Interviewer: What is the target, and where does the binder sit on it?

The target sequence is: MTTASDPVEAETNQYIYHFAPVRDGFDPESMTPQEVAAAEHHYAYLKAATERGQVLLAGRSLDGDGPALVIIEAESADAARGFMENDPFVAEGVMRASLHPFRAALVRAAD

The starting design, an 82-residue minibinder, is: SRRVINIYVISYYDDDGYLRLKMAIINVEVDEDEEVDREELRREGERGARELEEELRREGYRVRKTNIHIQDEDGEEILVIQ

Folding the sequences together gives this model.
């Protein structure tokens, strides 16, 4: 019988990032053309990534006050940061984003 | 020489309980020294708005509003119509 080994560190390949607008007075119901373009590019970016399985969940609150967030799988924190920085909302300067290591602690069963 | 005036038509619509948007862009080429005809641009933007709204309604969506932004090629606002 072997002795207890050191605790296995929890590994994660999941990351979450969330947005805050760069512009004072940003209004998702009355955006500038440049903000709209970034939003369209952002949706296409996330849609493609969802279809290939890299985005696990992307969503936004519907009341104007709550968060918008993206949960991804990535090989490393550096890869996750690259994905976030390439998000057109971030890359085109509409949103600031913050990235965090994440663990989906509970997920309901797929049908 | 020529310059471009951009008419951005932005419709906000309901998609399955979700507020979504769509933008159409109309590029208007004018001679470099031509004075801007703001009323003509307004009419073009309003035509574009009607067309975009009709397209969305044909697809089954309820349109909430359409904003029109008319900008020179440097991005300066010439007109905003809401």
């Amino acid at each position: 019988m072997t002795t207890a080994s050191d605790p296995v560190e929890a590994e994660t390949n999941q990351y979450i990032y969330h947005f805050a607008p760069v512009r004072d007075g940003f209004d998702p119901e009355s955006m500038t053309p440049q903000e709209v373009a970034a939003a369209e590019h952002h949706y296409a970016y996330l849609k493609a990534a969802t279809e290939r399985g890299q985005v696990l969940l992307a969503g936004r609150s519907l009341d104007g006050d709550g968060p918008a967030l993206v949960i991804i799988e990535a090989e490393s924190a550096d890869a996750a940061r690259g994905f976030m920085e390439n998000d057109p909302f971030v890359a085109e300067g509409v949103m600031r984003a913050s990235l965090h290591p994440f663990r989906a602690a509970l997920v309901r069963a797929a049908d | 020489s020529r310059r471009v005036i951009n008419i951005y038509v932005i419709s906000y619509y309901d998609d399955d309980g979700y507020l979504r948007l769509k933008m159409a862009i109309i590029n208007v080429e004018v001679d470099e020294d031509e004075e801007v005809d703001r009323e003509e641009l307004r009419r073009e933007g309003e035509r574009g708005a009607r067309e975009l709204e009709e397209e969305l309604r044909r697809e089954g969506y309820r349109v909430r509003k359409t904003n029109i932004h008319i900008q020179d090629e440097d991005g300066e606002e010439i007109l905003v119509i809401q």

Designer: It is a YCII-related domain-containing protein from a Chloroflexota bacterium, or possibly one domain of it. The site centres on a loop, Pro28 to Thr32, and the helix that follows. Nothing here has been made or assayed, so all structures and outcomes are predictions.

The binder meets this site with its strands. Its Tyr8, Ile10, Met23 and His69 gather around target Pro33, while Ile10, Leu21 and Met23 cover target Val36. Binder Tyr12 and Lys65 hydrogen-bond to the loop's backbone.

Interviewer: Each variant is compared with the best design so far, its parent. What does Leu21Val/Leu79Ala do?

Designer: It is expected to be a much weaker binder. Leu21, on strand 2, rests against target Met31 and Val36, whereas Leu79, on strand 4, has no lasting target contact. The variant has no reliable placement on the target. Valine may be too short, or alanine may loosen the binder's fold.

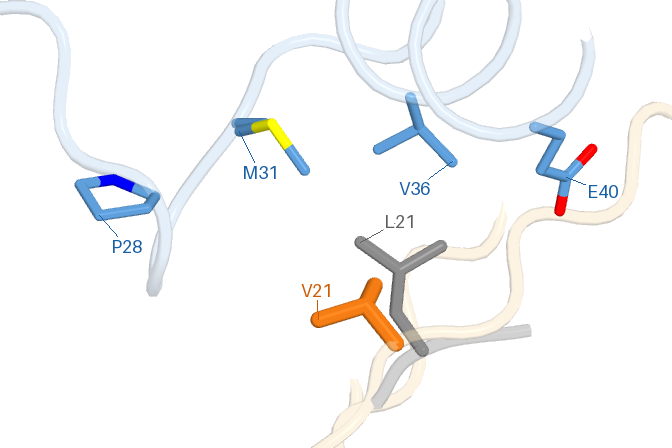
Leu21Val overlaid on the parent's pose, with the old side chain gray, the new one orange, and target Pro28, Met31, Val36 and Glu40 blue. Only one of the repeated predictions is pictured each time, with dashes for its possible hydrogen bonds; the text counts only contacts that most of the models share.

Interviewer: What about Arg2Glu/Leu21Arg/Gln71Tyr?

Designer: This set is expected to help, and it becomes the parent. Arg21 keeps leucine's contacts with target Met31 and Val36, plausibly through its long hydrocarbon stem. On strand 3, position 71 trades a hydrogen bond to target Gln34 for packing against Pro33, and aromatic rings generally suit proline. Position 2 stays off the interface. No single substitution can take the credit.

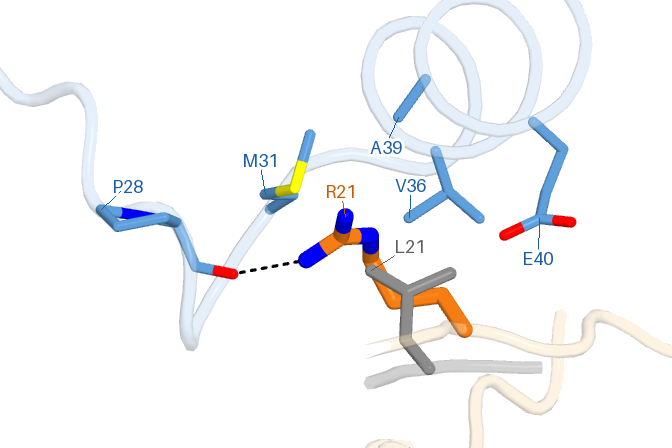
Leu21Arg beside target Pro28, Met31, Val36, Ala39 and Glu40.

Interviewer: How does Leu19Trp/Met23Tyr/Lys65Tyr fare?

Designer: It is expected to hurt badly. In the parent, Leu19 touches target Glu29, Lys65 bonds to that residue's backbone, and Met23 lies across target Pro33, Val36 and Ala37. No convincing complex emerges for the variant. Three bulky rings may fit poorly where slimmer side chains sat.

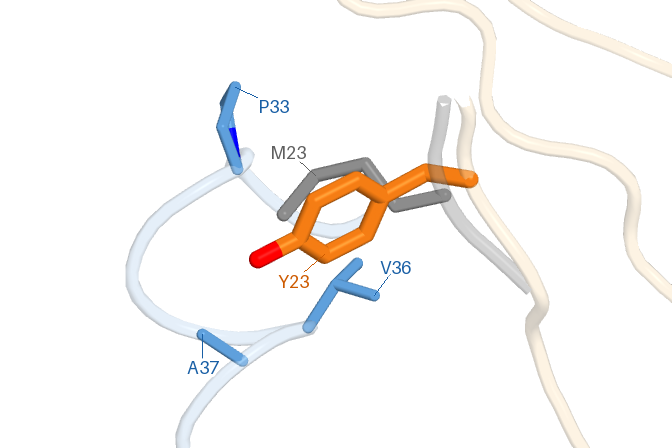
Met23Tyr superimposed on the parent's pose, with target Pro33, Val36 and Ala37.

Interviewer: And Asp37Ser/Val80Glu?

Designer: A far weaker binder is expected, with no dependable docking position. Neither the binder's loop residue Asp37 nor its Val80 steadily touches the target, so contacts don't explain this. Glutamate favors strands less than valine does and might unsettle strand 4.

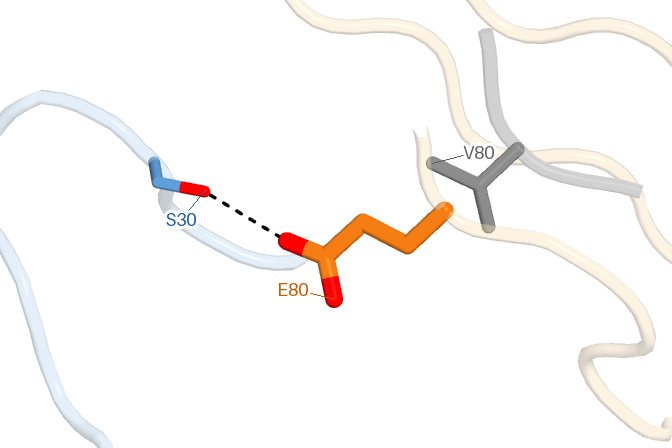
Val80Glu shown with target Ser30.

Interviewer: What happens with Tyr8Ser/His69Val?

Designer: The pair is expected to hurt a great deal. Tyr8 on strand 1 and His69 on strand 3 both lean on target Pro33, and without them the binder's placement becomes uncertain. Smaller side chains probably leave the proline poorly covered, though the two losses can't be separated.

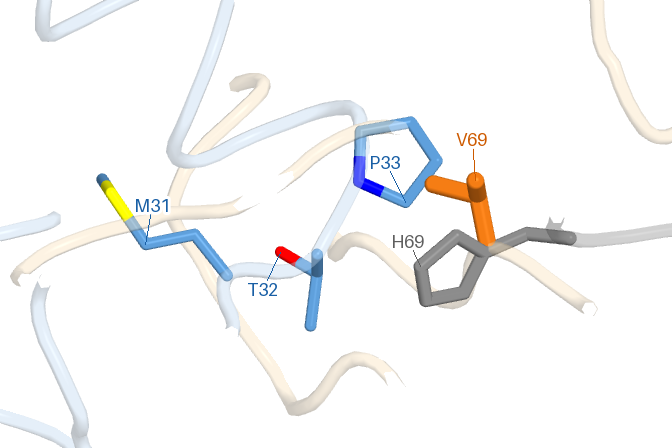
His69Val laid over the parent's pose, near target Met31, Thr32 and Pro33.

Interviewer: What is the prediction for Tyr8Trp/Asp15Leu/Gln82Asn?

Designer: That variant is expected to be a much weaker binder. The parent's Tyr8 meets target Pro33, its terminal Gln82 hydrogen-bonds to target Ser30, and its Asp15 has no regular partner on the target. The variant finds no clear seat. Tryptophan could be too wide, or asparagine too short for the bond.

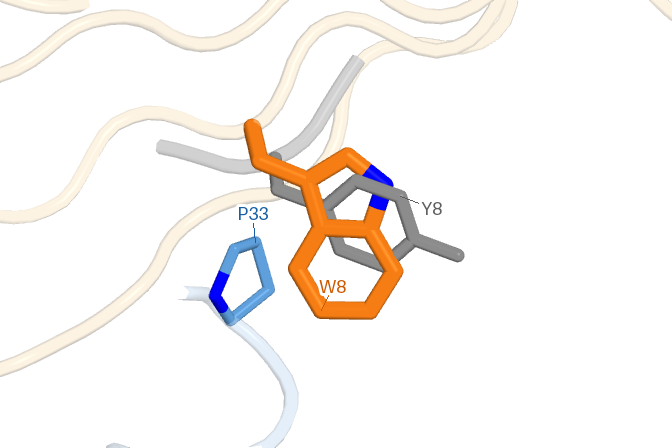
Tyr8Trp next to target Pro33.

Interviewer: How about Ile10Met/Arg64Lys?

Designer: Predicted binding is about unchanged, so the parent stays. Met10 on strand 1 touches target Pro33 and Val36 as isoleucine does, and Lys64 on strand 3 preserves the salt bridge to target Glu29. Elsewhere, binder Arg21 gains target Ala39 while His69 loses Pro33. Keeping one position hydrophobic and the other positive seems to be tolerated.

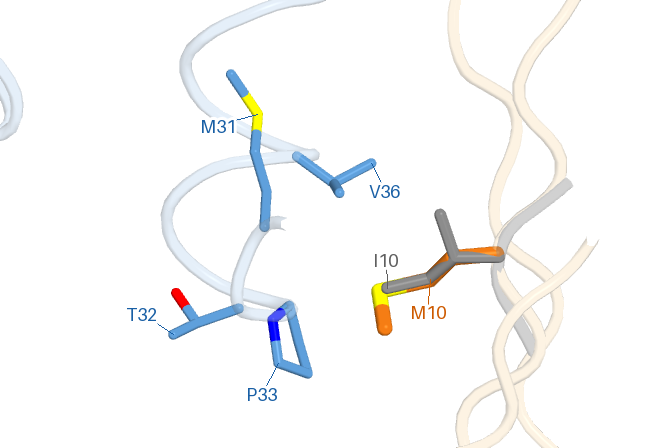
Ile10Met among target Met31, Thr32, Pro33 and Val36.

Interviewer: What does Tyr12Val/Asp15Ile do?

Designer: These strand 1 substitutions are expected to hurt severely. Tyr12 lies against target Glu29 and hydrogen-bonds to the Met31 backbone, but valine has no hydroxyl and only grazes Glu29. Binder Leu19 also loses Glu29, Lys65 shifts its bond from Glu29 to target Ser30, and binder Asn67 picks up the Glu29 backbone. Position 15 stays off the interface, which makes the missing tyrosine the likelier cause, though that is unproven.

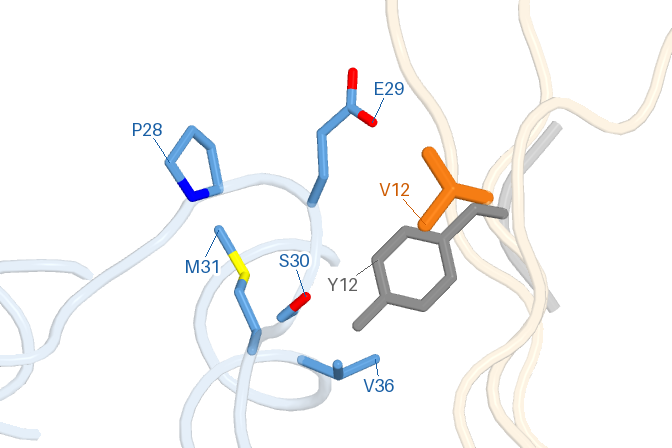
Tyr12Val with target Pro28, Glu29, Ser30, Met31 and Val36.

Interviewer: And Arg21Val/Leu79Ala?

Designer: It is expected to be a far weaker binder. The arginine that covers target Met31 and Val36 is gone, and no trustworthy arrangement remains. Valine here has now fared poorly against both leucine and arginine, but each time alongside Leu79Ala, so that substitution outside the interface could equally be responsible.

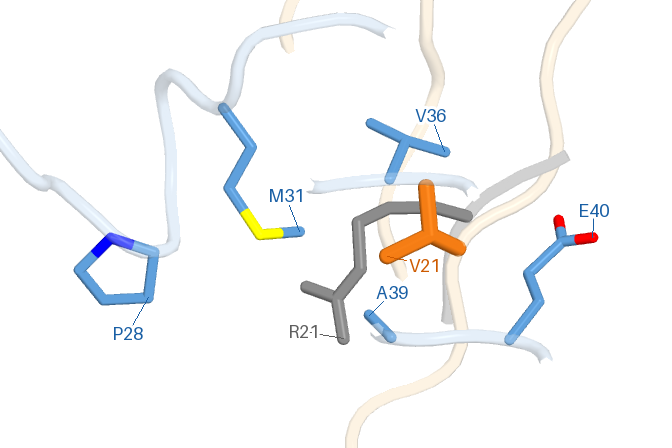
Arg21Val facing target Met31, Val36, Ala39 and Glu40.

Interviewer: What comes of Tyr12Arg/Asn67Arg?

Designer: Together they are expected to hurt greatly. Tyr12 holds target Glu29 and Met31, while Asn67, on strand 3, merely brushes target Ser30. Arginines near a glutamate might look attractive, yet the complex can't be modelled with confidence. Added positive charge apparently doesn't make up for the tyrosine's ring and hydroxyl.

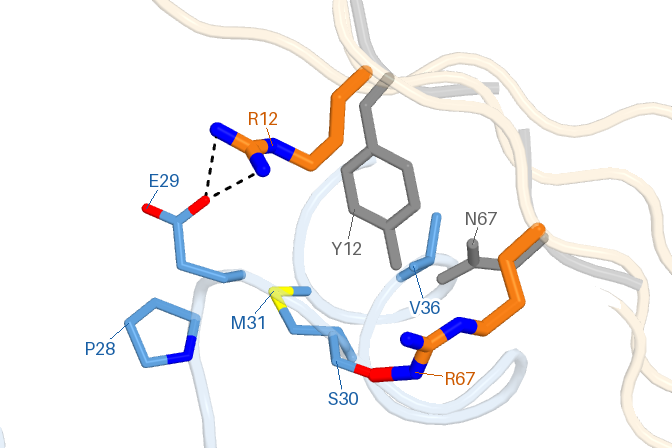
Tyr12Arg and Asn67Arg by target Pro28, Glu29, Ser30 and Met31.

Interviewer: How does Tyr8Trp/Tyr18Met/Gln82Tyr compare?

Designer: A much weaker binder is expected, with no settled position on the target. Tyr18 has no steady contact in this parent, but Tyr8 meets target Pro33 and Gln82 bonds to target Ser30. Both variants carrying Trp8 also replace Gln82, so the blame can't be pinned on tryptophan.

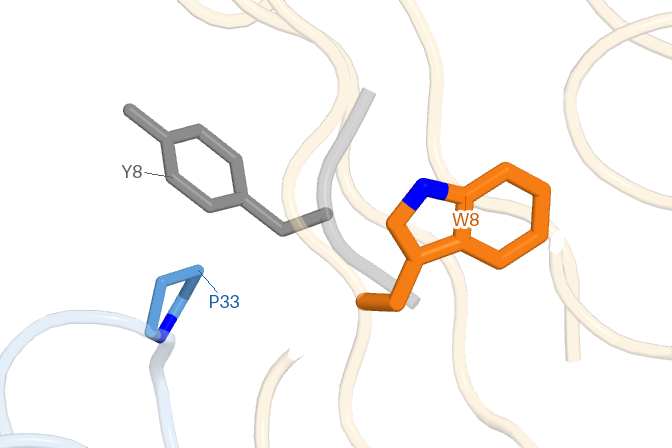
Tyr8Trp placed on the parent's pose beside target Pro33.

Interviewer: What about Ser11Ala/Ile25Thr?

Designer: This variant is expected to be a stronger binder, and both substitutions carry forward. Neither position, on strands 1 and 2 respectively, steadily touches the target before or after. Binder Arg21 does gain contact with target Ala39, but that also happens with Ile10Met/Arg64Lys, without benefit. The contacts leave the gain unexplained, though a subtle adjustment of the sheet is possible.

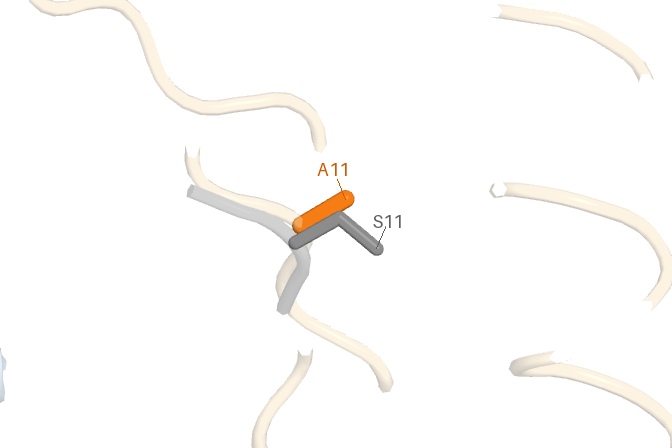
Ser11Ala, with no target residue near enough to draw.

Interviewer: What is the effect of Met23Ala/Arg38Asp/Leu52Val?

Designer: It is expected to hurt heavily. Met23 sits on target Pro33 and Val36, and alanine probably can't reach as far across that hydrophobic patch. Binder Arg38 and Leu52 are in helix 1, outside the interface, where substitutions might disturb the fold. With no credible bound structure for the variant, either explanation remains open.

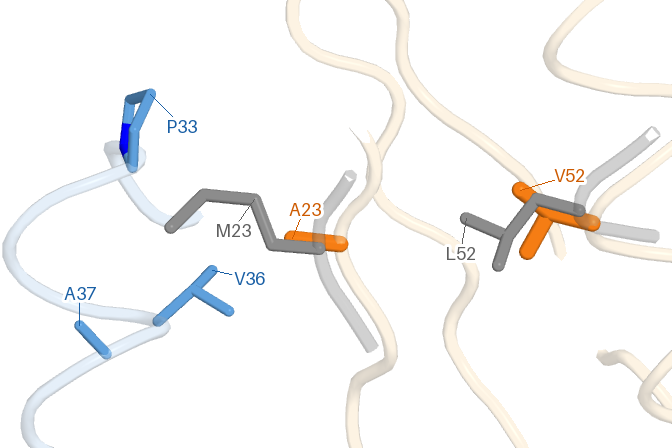
Met23Ala and Leu52Val, with target Pro33, Val36 and Ala37.

Interviewer: And Gly17Asn/Arg38Glu?

Designer: It is expected to be a much stronger binder, and it becomes the parent. Position 17 is in a binder loop and 38 is in helix 1, and neither has a steady target contact in either form. Direct contacts therefore don't account for it. Asparagine may suit the loop's turn, or the charge reversal may suit the helix.

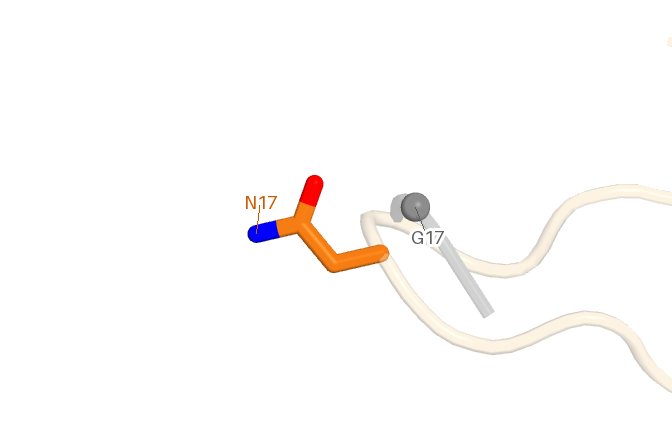
Gly17Asn, with no target residue within drawing range.

Interviewer: How does Arg20Lys/Arg21Lys fare?

Designer: The pair is expected to hurt sharply, despite keeping both charges. In this parent, Arg20 lies against target Glu40 and Tyr43 and forms a salt bridge with Glu40. Arg21 covers target Met31, Val36 and Ala39, hydrogen-bonds to the Pro28 backbone, and bonds to Glu40 through its own backbone.

Lys20 has no lasting contact, and Lys21 keeps only Met31. Binder Tyr18 loses target Tyr43, and binder Leu19 and Arg64 part from target Arg60. New contacts from Tyr12 to target Ser30 and Met23 to target Ala37 don't compensate. Arginine's broad, flat tip probably offers packing and hydrogen bonds that lysine can't match, at one or both positions.

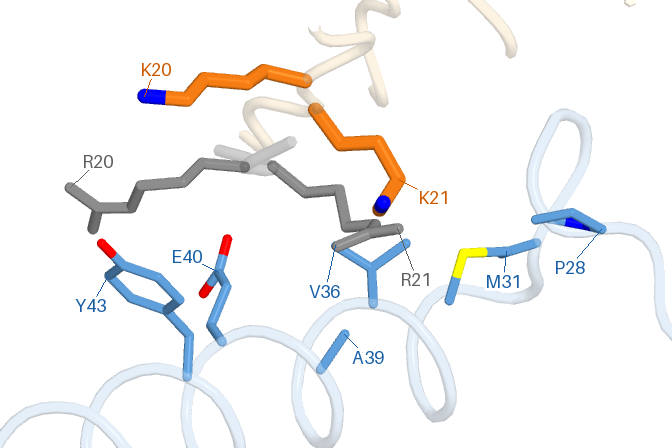
Arg20Lys and Arg21Lys with target Pro28, Met31, Val36, Ala39, Glu40 and Tyr43.

Interviewer: What does Met23Trp/Arg64Asn do?

Designer: A far weaker binder is expected. In the parent, Met23 touches target Pro33, and Arg64 forms a salt bridge with target Glu29 while sitting near the like-charged target Arg60. The variant has no well-defined bound position. Tryptophan may crowd the target helix, and neutral asparagine can't form the salt bridge, even if it eases the repulsion.

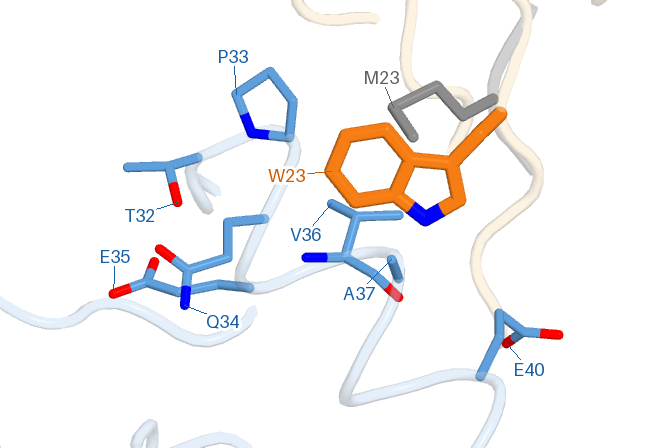
Met23Trp overlaid on the parent's pose, with target residues including Pro33, Val36, Ala37 and Glu40.

Interviewer: Which design comes out best overall?

Designer: The one carrying Arg2Glu/Ser11Ala/Gly17Asn/Leu21Arg/Ile25Thr/Arg38Glu/Gln71Tyr. It is expected to be a much stronger binder than the start, and its interface is predicted with confidence.

Its sequence is: SERVINIYVIAYYDDDNYLRRKMATINVEVDEDEEVDEEELRREGERGARELEEELRREGYRVRKTNIHIYDEDGEEILVIQ

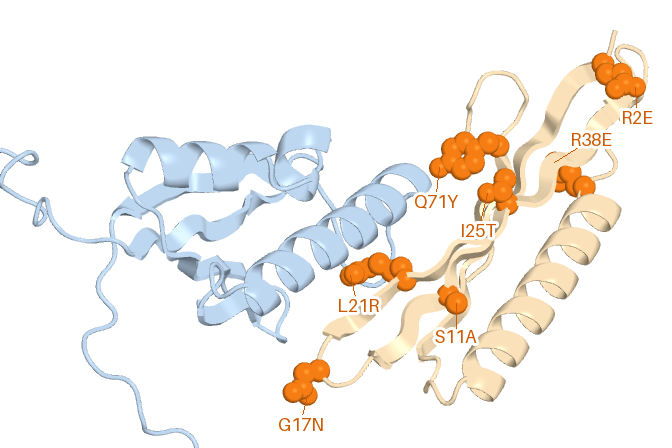
The whole final complex, with the target pale blue, the binder pale orange, and side chains that differ from the start as orange spheres.

Interviewer: So what does this target want from a binder?

Designer: The predictions favor rings and hydrophobic side chains around target Pro33 and Val36, supplied by binder Tyr8, Ile10, Met23, His69 and Tyr71, with methionine apparently acceptable at 10. Along the target loop, they favor hydrogen bonds from Tyr12 and His69 to the Met31 backbone, Lys65 to the Glu29 backbone and Gln82 to Ser30, plus a positive residue at 64 for Glu29.

On strand 2, they favor Tyr18 against target Tyr43, Leu19 against target Glu29 and Arg60, and arginines at 20 and 21, the first pairing with target Glu40 and the second spanning loop and helix. Positions outside the interface also appear to matter, in both directions.

Because the substitutions come in groups, the warnings are inferences. The predictions disfavor variants that shrink the side chains around Pro33, put larger rings at binder positions 8, 19 or 23, replace Tyr12, or exchange the arginine pair for lysines.